The chosen site on the target combined two surfaces with different demands. One was a strand region where lysine and glutamate side chains sat beside leucines, so a binder had to match charges of both signs while covering greasy surface. The other was a loop in which two neighboring arginines ran into a stretch of prolines, valine and leucine. A binder therefore needed acids, bases and hydrophobic groups, each opposite the right patch.

The target was the GldM C-terminal domain-containing protein from Hymenobacter, a protein associated with bacterial gliding motility.

Target sequence: MKKLLLPLALLSTEWASAQTACPVPQLKVFHNEQEISATGSPMVPTVTLKLTNDPACATPVSYQIKKAEMALIRGRRPVLPARLIQGSEVDMTSFAKYAQPGDRIYIEVLDMVATTAGSQAKPYQMVPEQNIHLNWVLTK

The binder was a 64-residue minibinder with a short N-terminal loop followed by two helices.

Starting design: SEYNDEELEKRIEMYKEYLEEMEEELEEAEDDDEEEGEEELEYLREIYESFKRIYERRKRRRAQ

Co-folded model of the target and the binder:
């Protein structure tokens, strides 16, 4: 049997059909329910990470972060071991002690679930090209 | 929580790239502080090796 090409074709089609109908969500950062500016905001003692629908999404999807990574970057490289975050609430104390103005906090979503109206939450298939992340530039 | 295998593979590649970039910068450095650059390089190498050790340990356990 020399028909090994059939499984490869099936793999490519099923990858494309597993997600929501919307573009990947946008990651945003909040302190006390107020969105902070990623282009320049001071350090705060706590943040909440949220995923919001892309504006082009016609049908809203609810997202819940299961795992994220947060790193403190100075110049071109991290200056502390990255933190793994379970959920969306983050105590910033360990970074706040070391951070300086001009540093940036890199946040990447590693795992999440998506809920479309009328359906149960499903794991979201993370693809390399659609890496959901945010760079928060610290002031003061 | 912990990195899964795919996340570890990505981190290993990320830190390999950081190391390659830093090595190039140190080779091109003029009279700048090479001692600080070498300390940063060693720090990045330790993180890279830490991720590799975790990944290789998981591969050995999975093979048993």
């Amino acid at each position: 049997m020399k028909k090994l090409l059939l499984p490869l074709a099936l793999l490519s089609t099923e990858w494309a059909s597993a997600q929501t109908a919307c573009p990947v969500p946008q990651l945003k950062v909040f302190h006390n329910e107020q969105e902070i500016s990623a282009t320049g905001s001071p350090m705060v003692p706590t943040v909440t990470l949220k995923l919001t629908n892309d504006p082009a999404c016609a049908t809203p999807v609810s997202y819940q972060i299961k795992k994220a990574e947060m790193a403190l970057i100075r110049g071109r490289r991290p200056v502390l071991p990255a933190r793994l975050i379970q959920g969306s609430e983050v105590d910033m104390t360990s970074f706040a002690k070391y951070a300086q103005p001009g540093d940036r906090i890199y946040i990447e979503v590693l795992d999440m679930v998506a809920t479309t109206a009328g359906s149960q939450a499903k794991p979201y298939q993370m693809v390399p090209e659609q890496n959901i992340h945010l760079n928060w530039v610290l002031t003061k | 929580s912990e990195y899964n295998d795919e996340e570890l593979e990505k981190r290993i590649e990320m830190y390999k790239e950081y190391l390659e970039e830093m090595e190039e910068e140190l080779e091109e450095a003029e009279d700048d502080d090479e001692e600080e650059g070498e300390e940063e390089l060693e720090y990045l190498r330790e993180i890279y090796e830490s991720f590799k050790r975790i990944y290789e340990r998981r591969k050995r356990r999975r093979a048993q």

On the target, the strands contributed K67, E69, L84, Q86, E108 and L110, and the loop contributed R76, R77, P78, V79, L80, P81 and A82. In the starting model, the binder's N-terminal loop and early helix 1 covered the strands: the backbone of E2 hydrogen-bonded to K67, Y3 hydrogen-bonded to E69 and packed against E69, L84 and L110, E7 paired with K67 and touched L110, K10 paired with E108, and R11 bridged E69 and E108. Further along helix 1, Y15, Y18, M22 and E25 met R76, R77 and P78. Helix 2 added E40 and L44 against R77, and Y43 against V79.

Structures and rankings alike came from a prediction model, and no experiment has confirmed any of them. Each trial was compared with the template, the best-ranked design so far, and its changes were kept only if it ranked higher.

Trial 1 tested L19V + L44Y + I47M and ranked far lower than the template, here the starting design. L19 in helix 1 and I47 in helix 2 had no steady contact with the target, while L44 in helix 2 packed against R77. The model did not settle on a reliable arrangement for the variant, so its new contacts could not be read. The old contacts did not show which change was responsible.

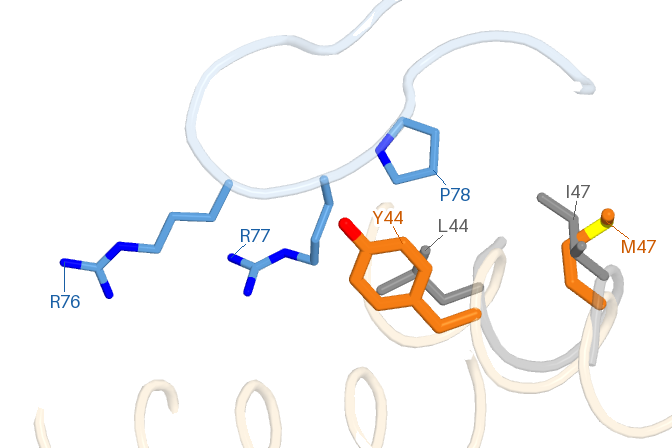
L44Y and I47M near target residues R76, R77 and P78, with the old side chains gray, the new ones orange and the target blue; the variant is laid onto the template's pose. These views use one predicted model apiece and draw its polar contacts as dashes; the text counts only contacts that most of the models share.

Trial 2 combined Y3E + E40M, and the result was a much poorer predicted binder. In the N-terminal loop, Y3 had joined a hydrogen bond to E69 with packing on E69, L84 and L110; in helix 2, E40 had paired with R77. No dependable pose emerged for the pair. A likely factor was charge, since E3 would put an acid beside the target's own E69 and M40 could not pair with an arginine.

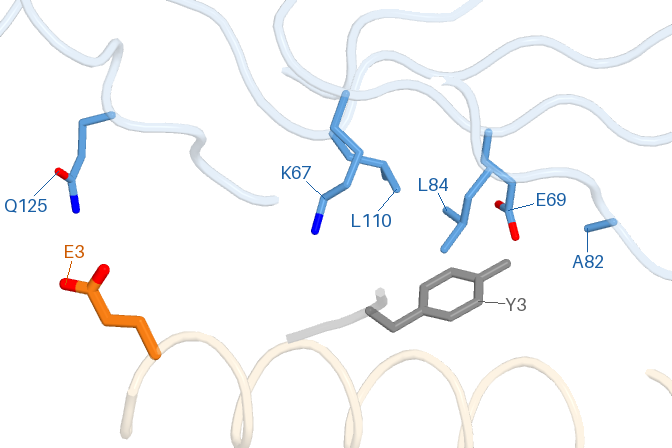
Y3E beside target residues K67, E69, A82, L84, L110 and Q125, with the variant laid onto the template's pose.

Trial 3 paired E7S + M22D, both in helix 1, and was predicted to weaken binding greatly. E7 had formed a salt bridge with K67 and packed on L110, and M22 had lain against R77. The variant's placement was too uncertain to give contacts. Serine carries no charge to offer K67, which may have mattered; an aspartate near R77 might have seemed favorable, but it did not rescue the combination.

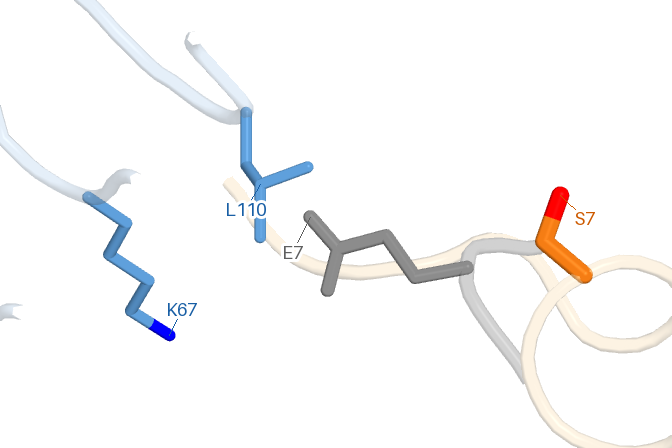
E7S beside target residues K67 and L110.

Trial 4 introduced Y3M + Y15I + E25I and ranked far below the template. Besides Y3 with its strand contacts, the changes removed Y15, which packed on P78, and E25, which bridged R76 and R77, both from helix 1. Again the model gave no trustworthy pose. All three replacements were hydrophobic, so the inferred cost was polar: a hydrogen bond to E69 and an acid facing two arginines were no longer available.

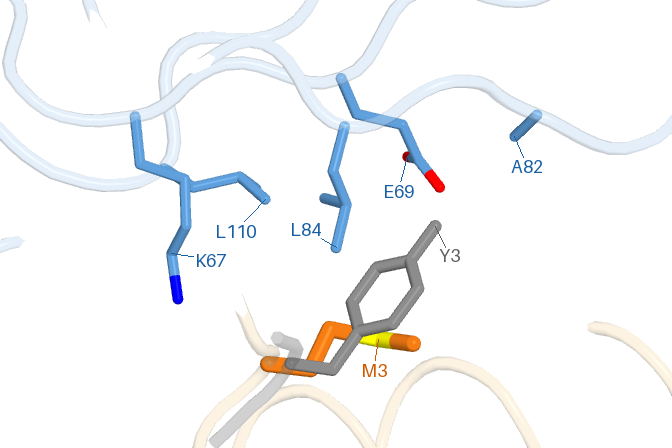
Y3M beside target residues K67, E69, A82, L84 and L110, with the variant laid onto the template's pose.

Trial 5 made the changes R11K + Y43F and was a better predicted binder, so both entered the template. In helix 1, K11 kept the salt bridge with E69 but gave up the one with E108, which K10 still served. In helix 2, F43 reached L80 and P81 as well as V79. E21 gained salt bridges with R76 and R77, while Y3 lost its hydrogen bond to E69. Phenylalanine, lacking tyrosine's hydroxyl, probably suited this greasy patch, though the two changes were not separated.

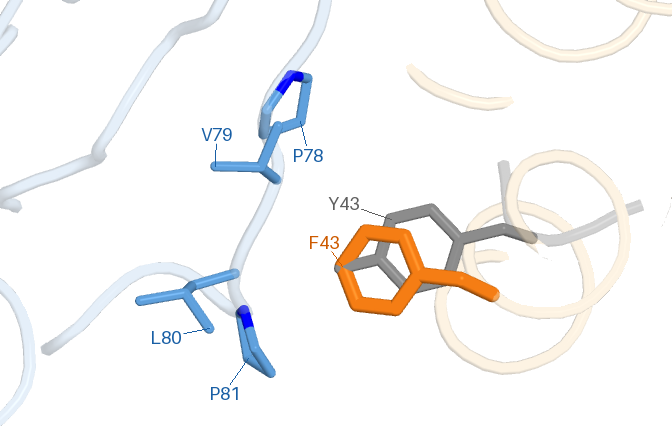
Y43F beside target residues P78, V79, L80 and P81.

Trial 6 placed E7A + E21Y in helix 1 and ranked far lower. E7 had held K67 and touched L110; E21 had paired with R76 and R77. The variant had no well-defined pose. Both changes deleted an acid that faced basic target residues, and the loss of that charge pairing is the simplest inference, without saying which position mattered more.

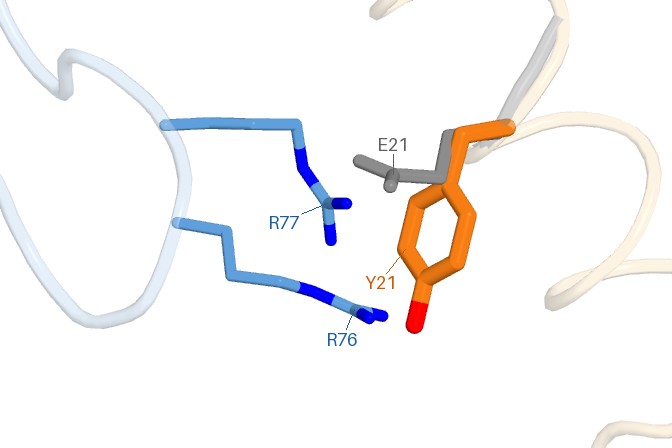
E21Y beside target residues R76 and R77, with the variant laid onto the template's pose.

Trial 7 joined E7Q in helix 1 to F43M in helix 2, and the combination was predicted to bind much more weakly. Glutamine is close to glutamate in size but neutral, so it could not keep the salt bridge with K67. F43 had packed on V79, L80 and P81, and methionine would offer them a flexible chain instead of a ring. The model was unsure of the complex, leaving the two effects entangled.

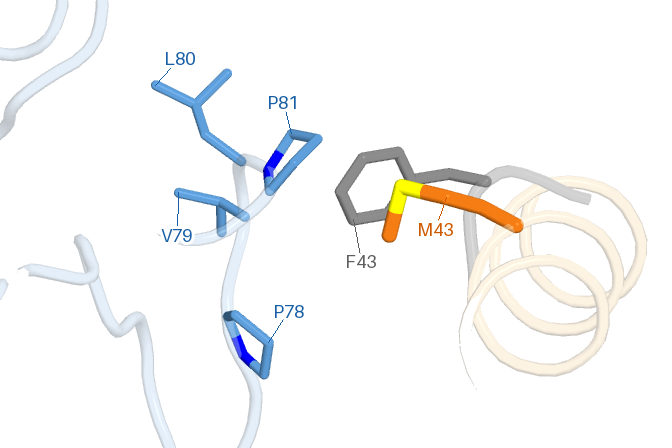
F43M beside target residues P78, V79, L80 and P81.

Trial 8 brought together E36A + E39K + L44Y, all in helix 2, and gave a poorer predicted binder, though the drop was not among the large ones. Positions 36 and 39 had no steady target contact before or after. Y44 replaced leucine's weak touch on R77 and P78 with packing on R77 and a side-chain hydrogen bond to the backbone of P78. Y3 regained its bond to E69 and M22 packed on R77, but Y15 left P78. The contacts did not account for the lower rank.

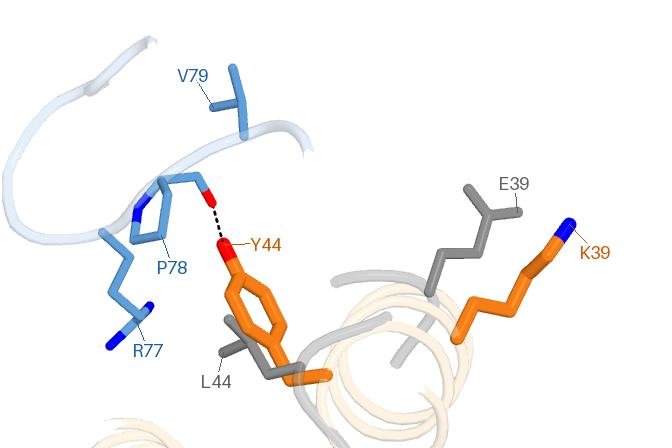
L44Y and E39K near target residues R77, P78 and V79.

Trial 9 carried K10R + L44Y + I47M and ranked higher, so all three joined the template. R10 in helix 1 kept the salt bridge with E108, and M47 in helix 2 kept isoleucine's packing on P81. Y44 packed on R77 and P78 and hydrogen-bonded to the backbone of P78. Y3 recovered its bond to E69 and M22 its packing on R77, while E40 lost R77. The clearest new contacts came from Y44, whose ring and hydroxyl could both be used here, but the trial did not isolate it. L44Y and I47M had also appeared in trial 1, alongside L19V and on an earlier template, so they were not harmful in every setting.

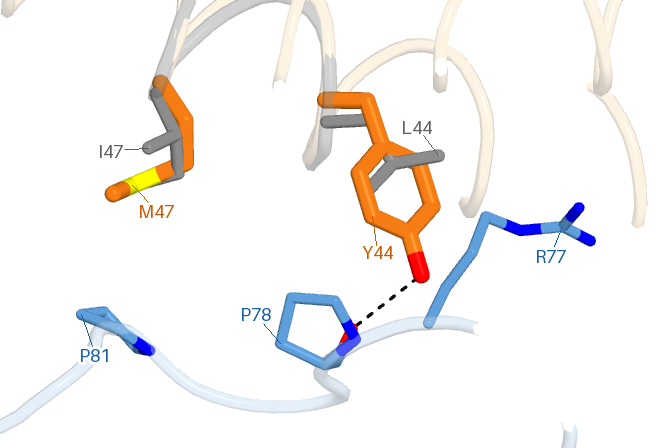
L44Y and I47M beside target residues R77, P78 and P81.

Trial 10 tested E7R + E36A and was a far poorer predicted binder. R7 gave up K67 and paired with E108 instead, still packing on L110. Position 36 touched nothing on the target in either form. The backbone bond from E2 to K67, the packing of M22 on R77 and that of Y44 on P78 also disappeared. Arginine probably repelled K67, and E108 already had R10 as a partner.

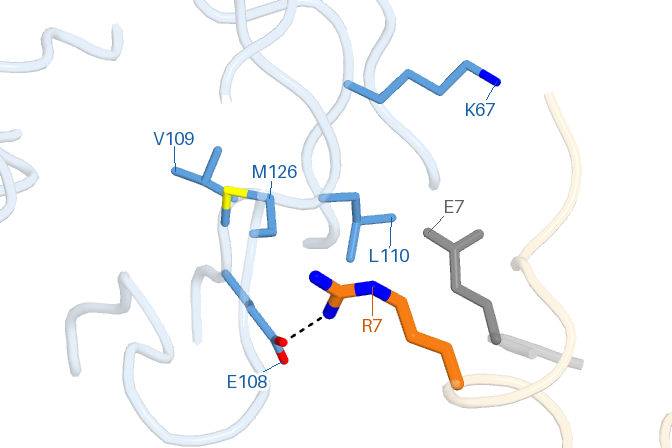
E7R beside target residues K67, E108, V109, L110 and M126.

Trial 11 set E7R beside D33E, and its predicted binding was again much weaker than the template's. D33, at the start of the second helical segment, had no steady target contact, and its replacement kept the same charge. The model could not place this variant with confidence. The reversed charge opposite K67 was therefore the more plausible source of trouble, though the pairing did not prove it.

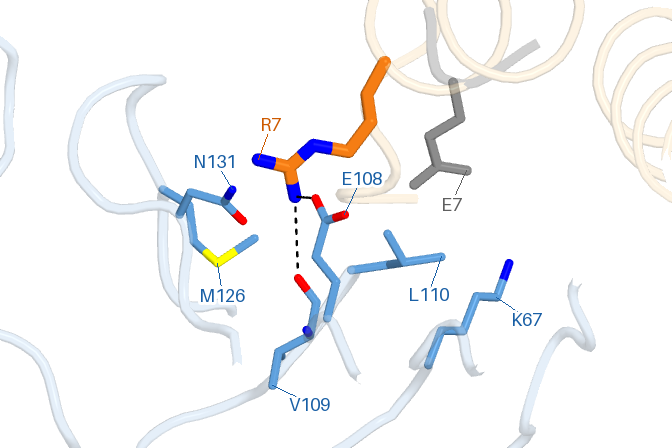
E7R near target residues K67, E108, V109, L110, M126 and N131.

Trial 12 made E7A + R10A + K11G in helix 1 and ranked far lower. Three salt bridges were removed together: E7 with K67, R10 with E108 and K11 with E69. The binder moved to a different pose, in which A7 and A10 had no steady contact and G11 only grazed P81. These charged residues may together have helped to fix the binder's position on the strands.

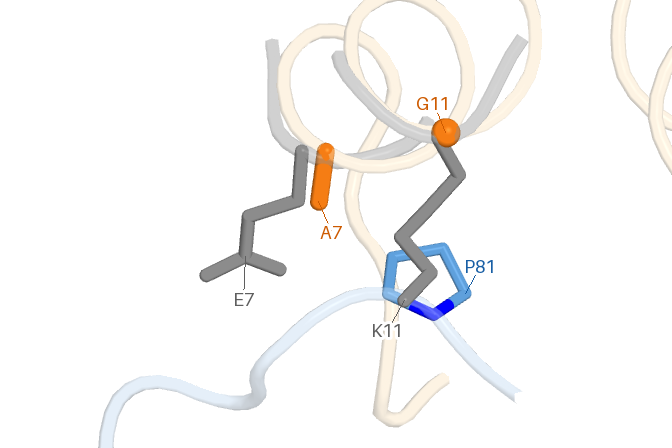
E7A and K11G near target residue P81, with the old binder laid onto the new pose.

Trial 13 combined E7M + K11H + F43L, with a large predicted loss of binding. Methionine removed the acid facing K67, histidine replaced the lysine that paired with E69, and leucine replaced the ring on V79, L80 and P81. No pose was reliable enough to interpret. Histidine is mostly uncharged near neutral pH, so two charge pairs were probably weakened at once, but the share owed to each change remained unknown.

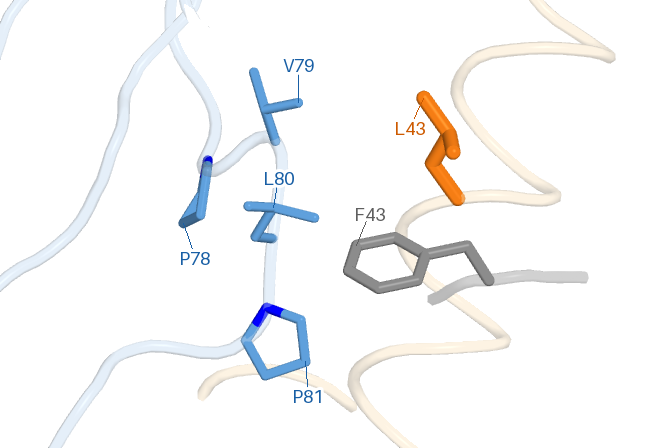
F43L beside target residues P78, V79, L80 and P81.

Trial 14 applied E2G in the N-terminal loop with E7R in helix 1, and the variant ranked far below the template. E2 had met K67 through its backbone, which glycine also possesses, whereas E7 had used its side-chain charge. The model reached no firm arrangement. Placing a positive arginine opposite K67 offered a reasonable explanation, but a more flexible glycine could have contributed.

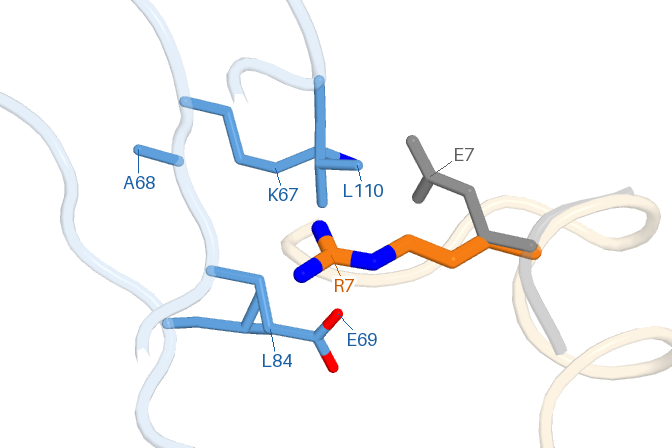
E7R beside target residues K67, A68, E69, L84 and L110, with the variant laid onto the template's pose.

Trial 15 reversed two earlier substitutions, R10K + F43Y, and was a much poorer predicted binder. K10 still paired with E108, so that contact survived. Y43 made only slight contact with V79, L80 and P81, where F43 had packed firmly, and Y44 lost its packing on P78. The added hydroxyl probably fitted this hydrophobic patch less well, although R10K was not tested apart from it.

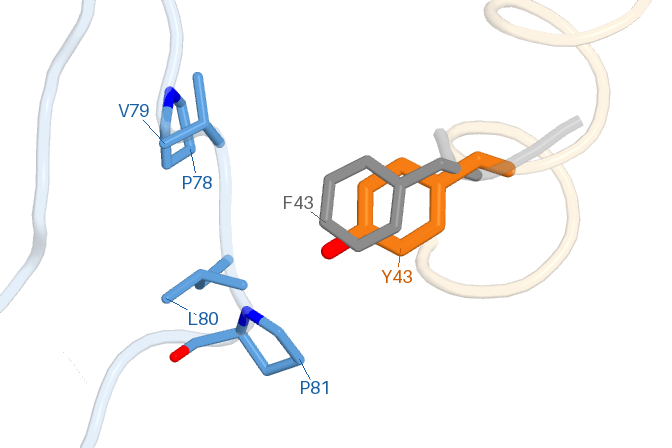
F43Y beside target residues P78, V79, L80 and P81.

Trial 16 tried E17G + M22V in helix 1 and ranked higher, making both part of the template. V22 kept methionine's packing on R77 with a smaller side chain, and position 17 touched the target in neither form. E40 regained its salt bridge with R77, while Y44 gave up packing on P78. The recovered charge pair may have helped, but the contacts explained the gain only in part, and the role of G17 remained unclear.

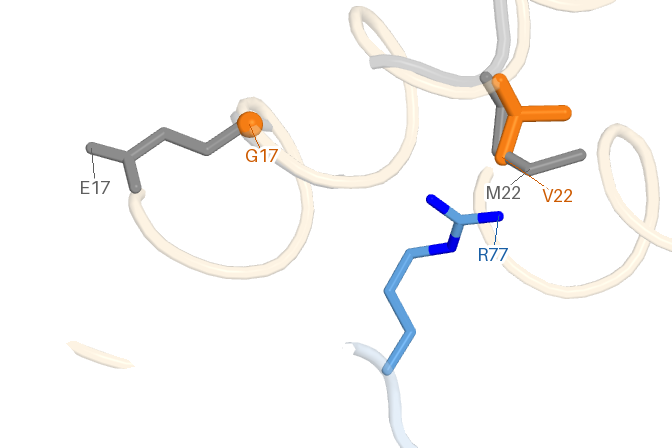
M22V and E17G near target residue R77.

Trial 17 joined E2K + E21K + V22M and was predicted to weaken binding by a large margin. K2 added positive charge near K67, and K21 replaced the acid that paired with R77. M22 restored a residue that had packed on R77 in earlier templates. The variant's pose was not dependable. Repulsion between like charges was the likeliest cause, with no way to divide it between positions 2 and 21.

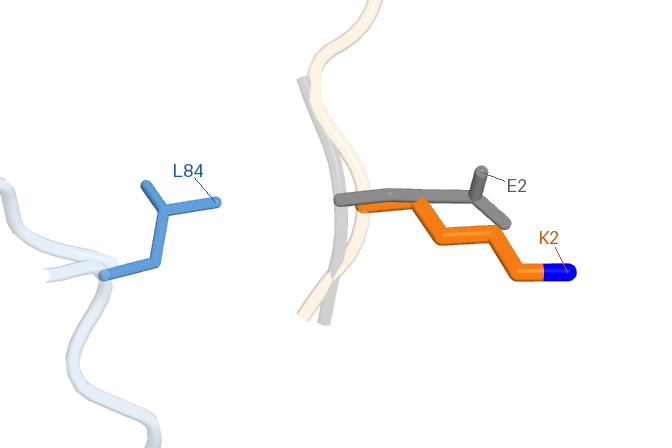
E2K near target residue L84, with the variant laid onto the template's pose.

Trial 18 repeated E2G + E7R on the newer template, and it too ranked far lower. This time the pose could be read. G2 had only loose contact with K67, L84 and L110 in place of the backbone hydrogen bond to K67, while R7 paired with E108 and stayed on L110. V22 no longer packed on R77, and E25 lost R76. Both changes cost contact with K67, and arginine's charge was wrong for it.

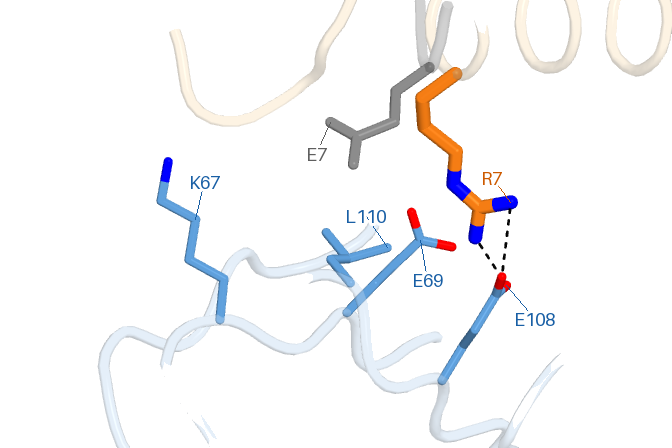
E7R beside target residues K67, E69, E108 and L110.

Trial 19 placed E2F in the loop and E25W in helix 1, and the outcome was a far poorer predicted binder. The backbone of E2 had bonded to K67, and E25 had formed salt bridges with R76 and R77. The model offered no convincing pose. Tryptophan can stack on an arginine but cannot supply a negative charge, which was probably the greater need here; the effect of E2F was not separable.

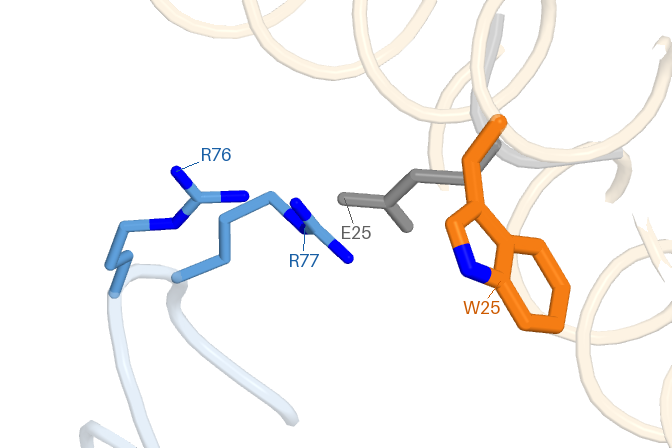
E25W beside target residues R76 and R77, with the variant laid onto the template's pose.

The best-ranked design was the one from trial 16. It carried K10R + R11K + E17G + M22V + Y43F + L44Y + I47M and ranked far above the starting design, with a confidently predicted interface.

Best design: SEYNDEELERKIEMYKGYLEEVEEELEEAEDDDEEEGEEELEFYREMYESFKRIYERRKRRRAQ

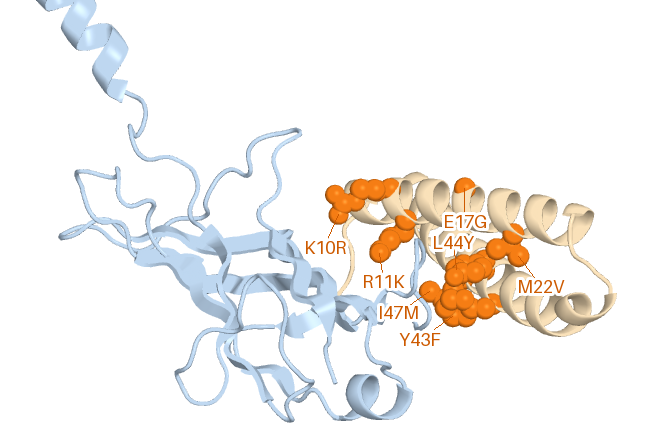
The whole complex, with the target pale blue, the binder pale orange and the side chains that differ from the starting design shown as orange spheres.

Taken together, the predictions favored a binder that matched each patch in kind. Opposite K67, position 7 called for glutamate: serine, alanine, glutamine, methionine and arginine all appeared in much lower-ranked designs, although always with other changes. Position 2 met K67 through its backbone, and glycine, lysine and phenylalanine there all came with large losses, again in company. Y3 suited E69 and the nearby leucines better than glutamate or methionine appeared to. Positions 10 and 11 called for basic residues facing E108 and E69; lysine and arginine both made these pairs.

Around R76 and R77, the predictions favored acids at positions 21 and 25, and lysine, tyrosine, isoleucine or tryptophan there accompanied large losses. E40 was a useful but less constant partner for R77, since the template improved once without that contact. Position 22 accepted methionine or valine against R77. On the proline-rich loop, phenylalanine at 43 was favored over tyrosine, and leucine and methionine also fared badly in combination. Y44 and M47 belonged to the best design, but their value depended on the accompanying changes.

The main things to avoid were positive charge facing K67 or the two arginines, loss of the acids that pair with them, and a polar group against V79, L80 and P81. Residues without target contact also deserved care, because some results could not be traced to the interface. Since most changes were tested together, these are preferences of the model, and single changes would be needed to confirm each one.